# An antibody Fv against the helical face of an amidotransferase subunit

A methionine on a helix marks the middle of this site, offering a greasy patch on a surface otherwise rich in lysines. The target is subunit B of aspartyl/glutamyl-tRNA(Asn/Gln) amidotransferase, from ecological metagenomes, and the sequence may cover just one domain.

Target: MWSTGKDAEAIVKEKGMVQISDASEITGIIDKVIADNPQSVADFKAGKEKAIGFLVGQIMKQTKGRANPEMVNKLLRERL

Starting Fv: VH: EVQLVESGGGLVQPGGSLRLSCAASGFTISSYWMHWVRQAPGKGLEWVARIDPEVGRKNYADSVKGRFTISADTSKNTAYLQMNSLRAEDTAVYYCARPIDSGPLQPLAYWGQGTLVTVSS VL: DIQMTQSPSSLSASVGDRVTITCRASQDVIIFLAWYQQKPGKAPKLLIYSADNLQSGVPSRFSGSGSGTDFTLTISSLQPEDFATYYCQQVFSNTYTFGQGTKVEIK

Here is the predicted structure of the unmutated complex.
């Protein structure tokens, strides 16, 4: 990949500023977080509502805040 | 020890500009969303803006959108708030704050002592 | 923006009283709710995060509860150092918002 005069740090910052609105990209991250946090998933399915807050927090952290939190919550609940 | 030291407050006329600085120590600001919160005399807390210095993503309260710009210089471990088109209602103590943990959606555990901005003719 | 409404705006209480402050969000914030204490001339101090988790160094007489839109801060036995203003804050959306504050005064 040829950079047009931008260094690697500038390229990373540009990518990190782009908001994720594509549901398929968000669901990919959601699936990874679900797979990586089996105890929290089990807790949520057992009725511990607070576990969804932890999972939402992990998804938002992994997207570096690029995802809409309401969309993340909606899609996460649909996939659990 | 985490410390945040704000500076740059002062007296400014309506329509003027001012730049606040938040010098951080005890942690690397690139790891945390950095926030500004203000409090007008005798009033409640108002969240102003945040920045993720690693990637430059920013969010603003509606009351300051278009007039204020948050920024960060990771090489100086410092966050900034550029305030333009200042109005009397921007008069407040401005606090810099850091979240309890990395990532978004975190409450503000560390606060500076604030810097006073007075907008008056 | 998500609006945060605290009740009451102020209250008077005696040392030893049980104090309850409520906070209502205009939309679902799950558990992304914090409580702060502020004394005159000082920066706010985080008391409770994630609705019911006690921040390190905060006395156990403070507790939080709730989820979704309705949240409560409770001080089980008010102490002289607890006379202050208390704020809730949602940290769910990309734009944080505070409640208007509740001033707890000596009776």
């Amino acid at each position: 990949m040829w950079s047009t005069g931008k260094d690697a740090e500038a390229i990373v910052k540009e990518k990190g500023m782009v908001q994720i609105s594509d549901a398929s990209e968000i669901t990919g991250i959601i699936d990874k977080v679900i797979a990586d946090n089996p105890q929290s998933v089990a807790d949520f399915k057992a009725g511990k509502e607070k576990a969804i807050g932890f999972l939402v927090g992990q998804i938002m952290k992994q997207t570096k805040g690029r995802a809409n939190p309401e969309m993340v919550n909606k899609l996460l609940r649909e996939r659990l | 020890e985490v410390q945040l030291v704000e500076s740059g407050g002062g007296l400014v006329q309506p329509g003027g500009s001012l730049r606040l600085s938040c010098a951080a120590s005890g942690f690397t600001i690139s790891s945390y969303w950095m926030h500004w919160v203000r409090q007008a005399p005798g009033k409640g807390l108002e969240w102003v803006a945040r920045i993720d210095p690693e990637v430059g993503r920013k969010n603003y309260a509606d009351s300051v959108k278009g007039r204020f710009t948050i920024s960060a210089d990771t090489s100086k471990n410092t966050a900034y708030l550029q305030m333009n088109s200042l109005r009397a209602e921007d008069t407040a103590v401005y606090y810099c704050a850091r979240p309890i943990d990395s990532g978004p959606l975190q409450p503000l555990a560390y606060w500076g002592q604030g810097t006073l901005v007075t907008v008056s003719s | 923006d998500i609006q945060m409404t605290q009740s009451p705006s102020s209250l008077s209480a005696s040392v030893g009283d049980r104090v309850t402050i409520t906070c209502r969000a205009s939309q679902d914030v799950i558990i992304f709710l914090a409580w702060y204490q502020q004394k005159p001339g000082k920066a706010p101090k985080l008391l409770i995060y994630s609705a019911d988790n006690l921040q390190s160094g905060v006395p156990s007489r403070f507790s939080g509860s709730g989820s979704g839109t309705d949240f409560t801060l409770t001080i089980s036995s008010l102490q002289p150092e607890d006379f202050a203003t208390y704020y809730c804050q949602q940290v769910f959306s990309n734009t944080y918002t505070f409640g208007q504050g509740t001033k707890v005064e000596i009776k």

All structures and effects here come from a prediction model, so real binding may differ. Numbering runs sequentially along each chain. Antibody residues are labelled heavy or light, and all others belong to the target.

At the start, heavy P104 and L105 cover that methionine, M60. Heavy CDR-H2 reaches the loops around Q19 and K64, while the light chain lies over the helices bearing K50, V56 and P69.

## The Q19 loop and the light-chain face

The first candidate is heavy R57Y. The arginine hydrogen-bonds to Q19 and the backbone of M17 and G65, and lies against R66. The substitution is expected to enhance affinity and becomes the working design. Tyrosine gives up those bonds to rest along M17, V18, Q19 and R66, suggesting that this spot favors broad packing over polar contacts.

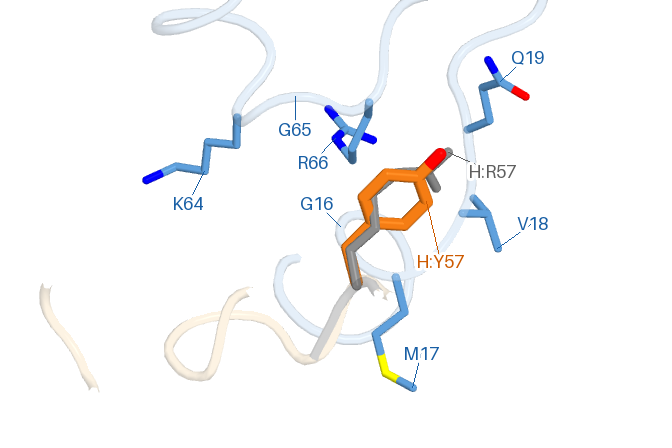
Heavy R57Y beside target M17, V18, Q19 and R66, with the old side chain gray, the new one orange and the target blue. Throughout, dashed lines are the polar contacts of just the one model drawn; the text goes by what most predictions agree on, which may be fewer bonds.

Light F92W enlarges a ring that sits on P69 and E70. The predicted loss is large, so phenylalanine stays. Tryptophan reaches V56 and N73 as well, but light I30 loses V56 and heavy Y57 loses M17. The bigger ring probably crowds its neighbors.

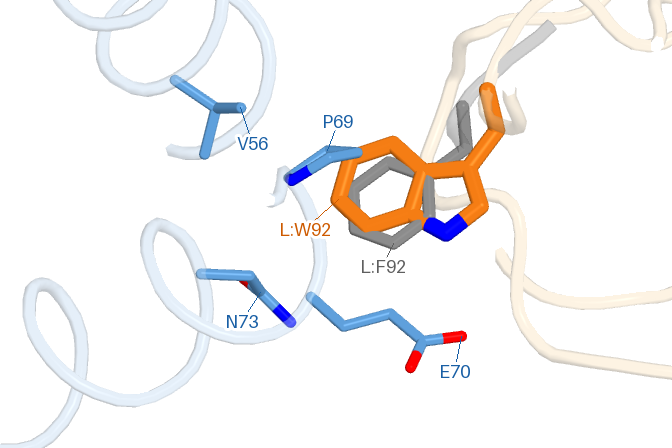
Light F92W with target V56, P69, E70 and N73.

Light I31V shortens a side chain resting against G53. Predicted affinity is essentially unchanged, and isoleucine is retained. Valine touches K50 instead, apparently an even trade.

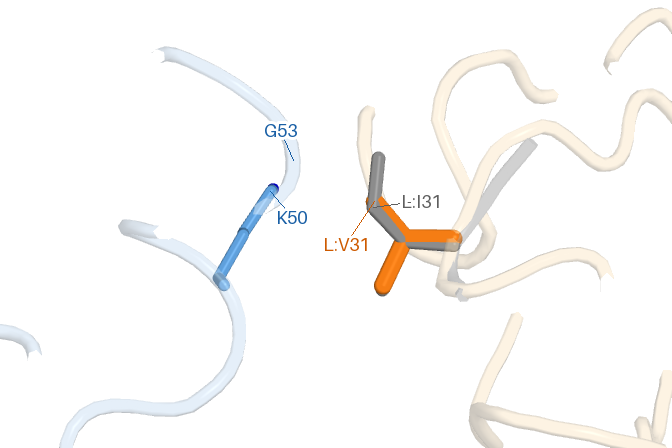
Light I31V near target K50 and G53.

Light N94 only grazes Q19, G65, A67 and P69, and the next candidate is light N94Y. It is predicted to bind more weakly and is dropped. Tyrosine meets P69 and hydrogen-bonds to the backbone of A67 and N68, but heavy Y57 loses R66. Accommodating the ring may disturb the packing nearby.

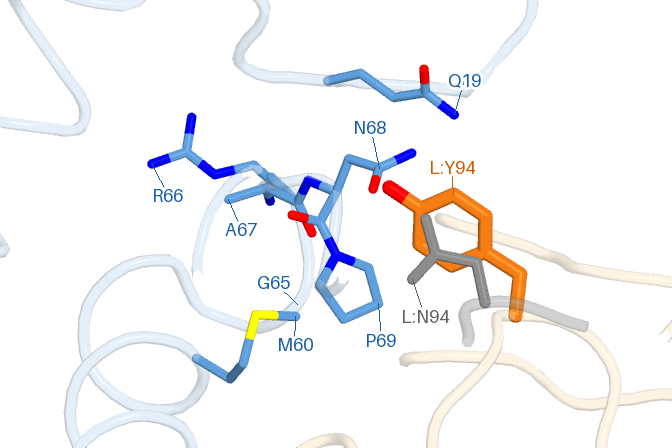
Light N94Y beside the target stretch from G65 to P69.

## Along CDR-H2

Heavy D52R reverses the charge of a residue in glancing contact with K64. With no clear predicted effect, it is set aside. Arginine finds no stable partner, and small gains and losses elsewhere may cancel.

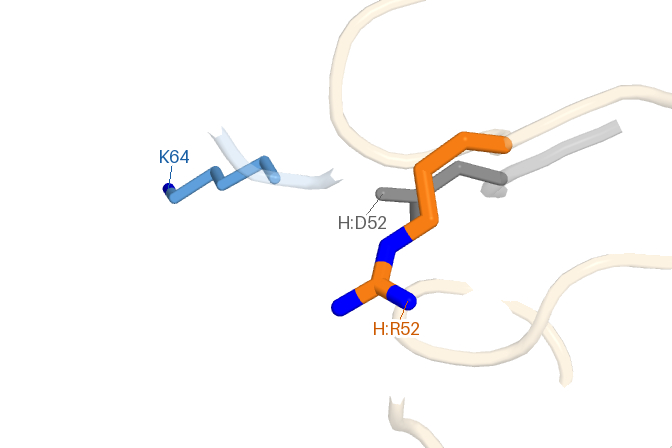
Heavy D52R near target K64.

Heavy G56F adds a ring where glycine just brushes M17. Predicted affinity holds level, and glycine remains. The phenylalanine leans on K13, a peripheral contact that seems to add little.

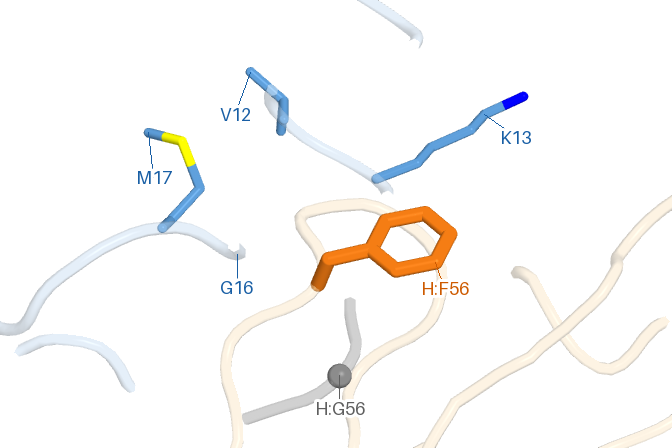
Heavy G56F with target V12, K13, G16 and M17.

## Along CDR-L3

Light S93D puts a charge on a residue that skims P69. This is expected to hurt, and serine is kept. Aspartate makes no better contact, so its charge may be a liability with no partner and the acidic E70 nearby.

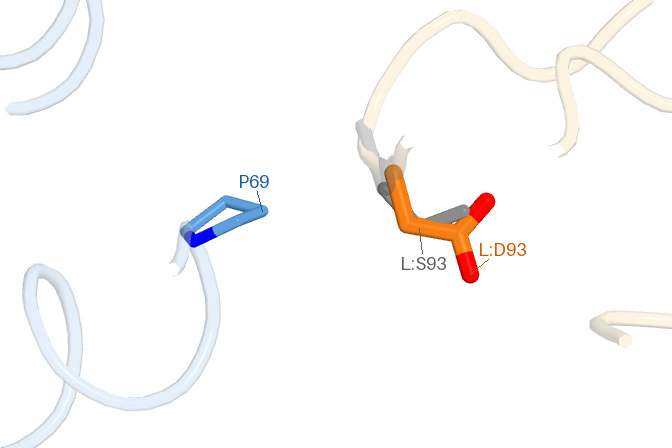
Light S93D next to target P69.

Light Y96W changes a residue with no lasting target contact. The result is a predicted gain, and it joins the working design. Tryptophan makes no lasting contact either, so the contacts do not explain the result, though it might support the surrounding loops. A hydrogen bond from light D28 to N73 disappears, as it does in several weaker or neutral candidates, making that bond a poor guide.

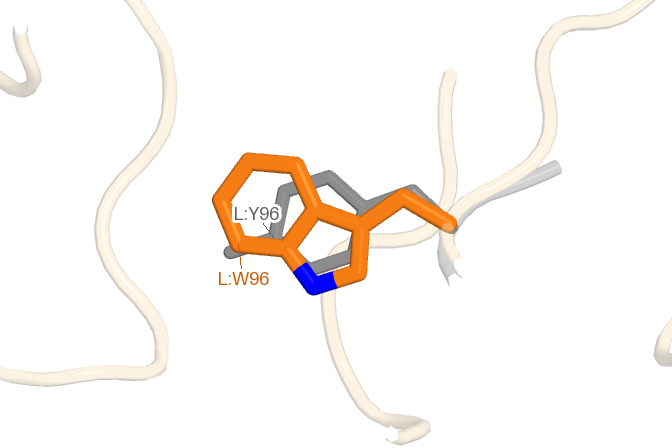
Light Y96W, with no target residue close enough to be drawn.

## Around target Q19 and K50

Heavy Y57M replaces the ring now spanning M17, V18, Q19, G65 and R66. Affinity is expected to stay about the same, and tyrosine is retained. Methionine covers nearly the same surface, which suggests that nonpolar coverage matters more than aromaticity.

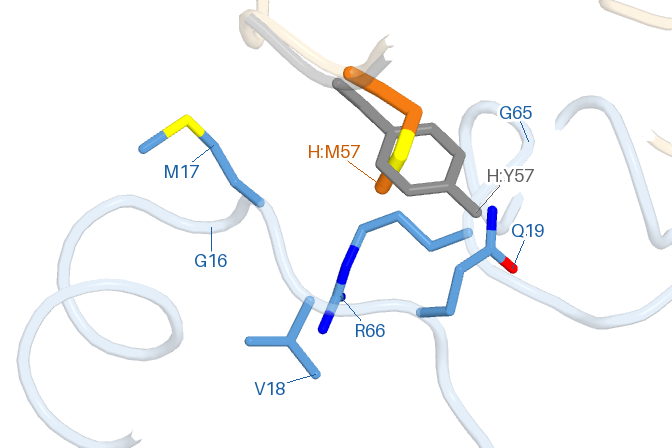
Heavy Y57M against target M17, V18, Q19, G65 and R66.

Light D52E lengthens the acid that forms a salt bridge with K50. The model sees no real difference, so aspartate stays. Glutamate preserves the bridge and adds some packing against the lysine, whose flexibility presumably accommodates either length.

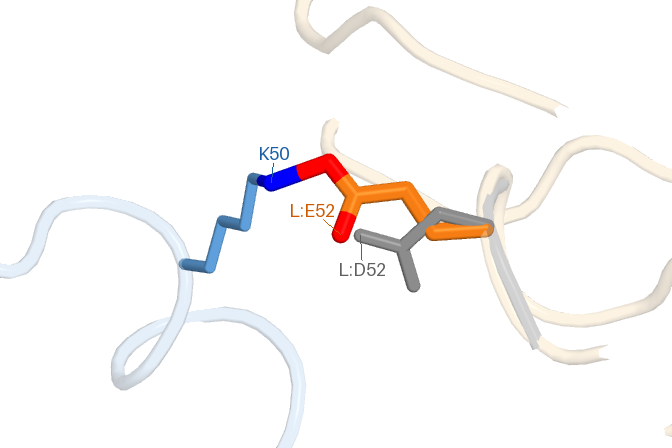
Light D52E facing target K50.

Light N94D turns the amide loosely held near Q19 and P69 into an acid. Predicted affinity is lower, and the candidate is discarded. Aspartate does hydrogen-bond to Q19, but that may not repay the cost of partly desolvating a charge.

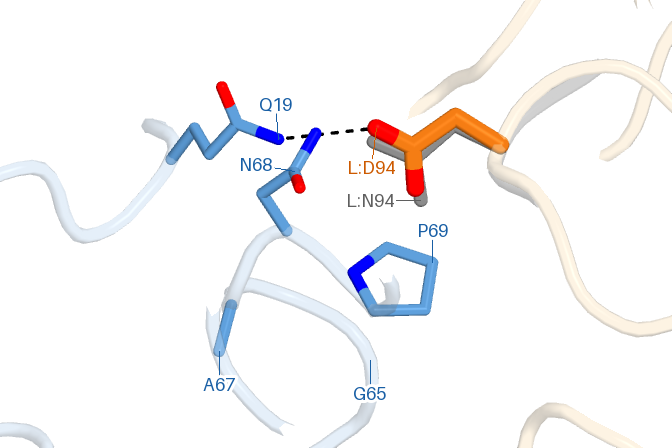
Light N94D with target Q19, G65, A67, N68 and P69.

Heavy Y57H puts a smaller, more polar ring in place of the tyrosine lying between the M17–Q19 and G65–R66 stretches. It is expected to reduce affinity and is not adopted. Histidine keeps R66 and bonds to the K64 backbone, but leaves M17, V18 and Q19. As with arginine, hydrogen bonding seems a poor substitute for the coverage that tyrosine and methionine provide.

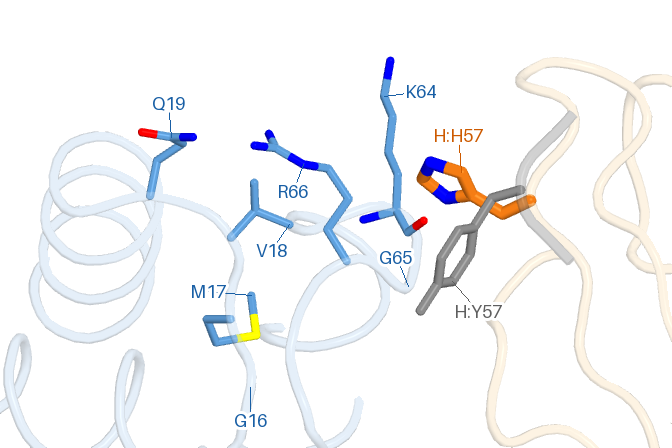
Heavy Y57H among target M17, V18, Q19, K64 and R66.

## The K64 loop and the rim of the site

Heavy D52N neutralizes the aspartate at the edge of K64. This candidate is predicted to bind more tightly and becomes the working design. Asparagine hydrogen-bonds to the K64 backbone, heavy W33 settles against G65, and heavy E54 lies along K64, restoring the salt bridge seen at the start. Since arginine brought no predicted gain, removing the acid is probably not enough. A short amide, which can donate a hydrogen bond as aspartate cannot, seems to suit this backbone.

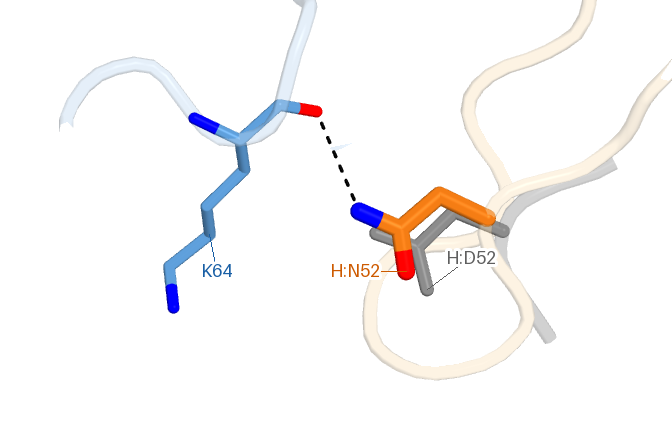
Heavy D52N beside target K64.

Heavy E54D shortens the glutamate that both lies against K64 and pairs with its charge. The prediction is neutral, and glutamate stays. Aspartate loses the packing but keeps the salt bridge, likely the more useful part.

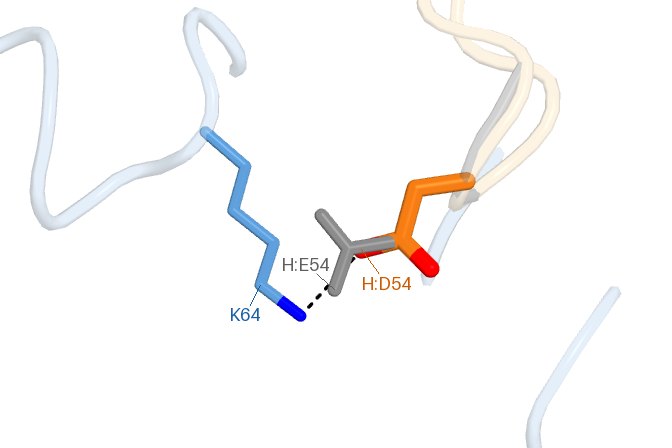
Heavy E54D facing target K64.

Light N94Q extends the asparagine that hovers near Q19, A67, N68 and P69. Predicted affinity hardly moves, so asparagine remains. Glutamine bonds to Q19 and contacts N68 and P69. Aspartate also reached Q19 yet was expected to hurt, so this position seems to tolerate neutral amides better than an acid or a bulky ring.

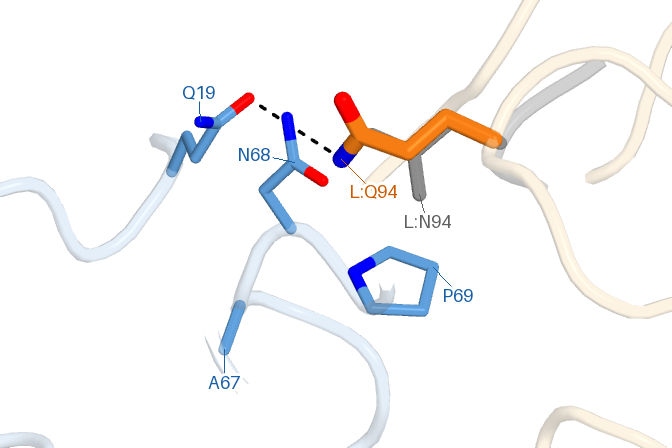
Light N94Q with target Q19, A67, N68 and P69.

Heavy G103E adds an acid where glycine lightly touches K61. Neither gain nor loss is predicted, and it is not carried forward. Glutamate lies against K61 without forming a salt bridge, while heavy V55 loses K64, perhaps offsetting any benefit.

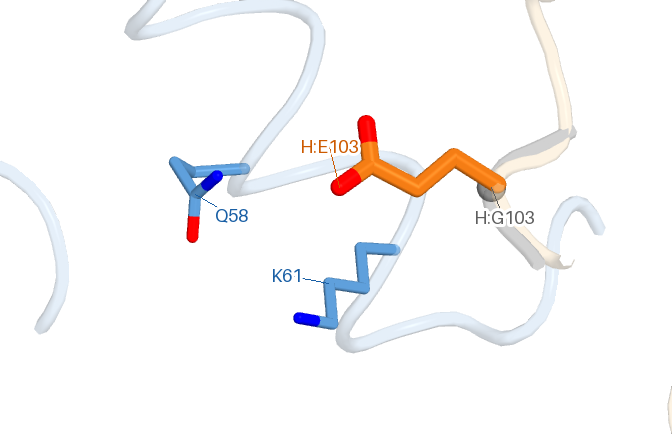
Heavy G103E near target Q58 and K61.

Heavy G56R places a long, basic side chain on the glycine that skirts M17. Expected affinity is much the same, and glycine is kept. Arginine only brushes K13 and M17. Together with phenylalanine, it suggests an exposed position with room to spare.

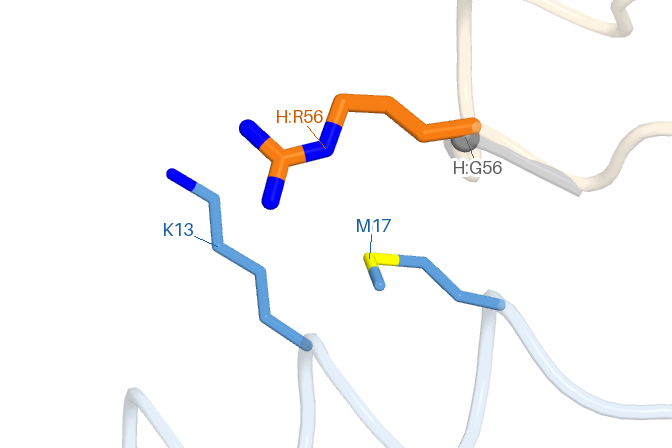
Heavy G56R near target K13 and M17.

## What the target wants

The best design combines heavy R57Y, heavy D52N and light Y96W. It is predicted to bind far more tightly than the starting Fv, and its interface is modelled with confidence.

Final Fv: VH: EVQLVESGGGLVQPGGSLRLSCAASGFTISSYWMHWVRQAPGKGLEWVARINPEVGYKNYADSVKGRFTISADTSKNTAYLQMNSLRAEDTAVYYCARPIDSGPLQPLAYWGQGTLVTVSS VL: DIQMTQSPSSLSASVGDRVTITCRASQDVIIFLAWYQQKPGKAPKLLIYSADNLQSGVPSRFSGSGSGTDFTLTISSLQPEDFATYYCQQVFSNTWTFGQGTKVEIK

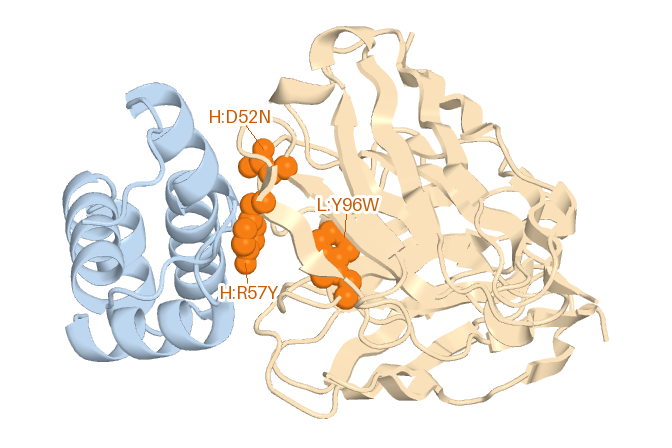
The final complex, with the target pale blue, the binder pale orange and side chains that differ from the start as orange spheres.

In the model, heavy P104 and L105 cover M60, while light F32 covers G53 and V56, although none of these binder positions is varied here. Around that core, the predictions favor tyrosine or methionine at heavy 57, spanning V18, Q19 and R66, and asparagine at heavy 52 for the K64 backbone. Acids of either length serve at heavy 54 and light 52, opposite K64 and K50. Phenylalanine is favored at light 92 over P69 and E70, and tryptophan at light 96, without direct contact.

The predictions argue against tryptophan at light 92, acids at light 93 and 94, tyrosine at light 94, and arginine or histidine at heavy 57. Added contacts at heavy 56 and 103 bring no expected benefit, so new contacts are best judged alongside what happens to the packing around them.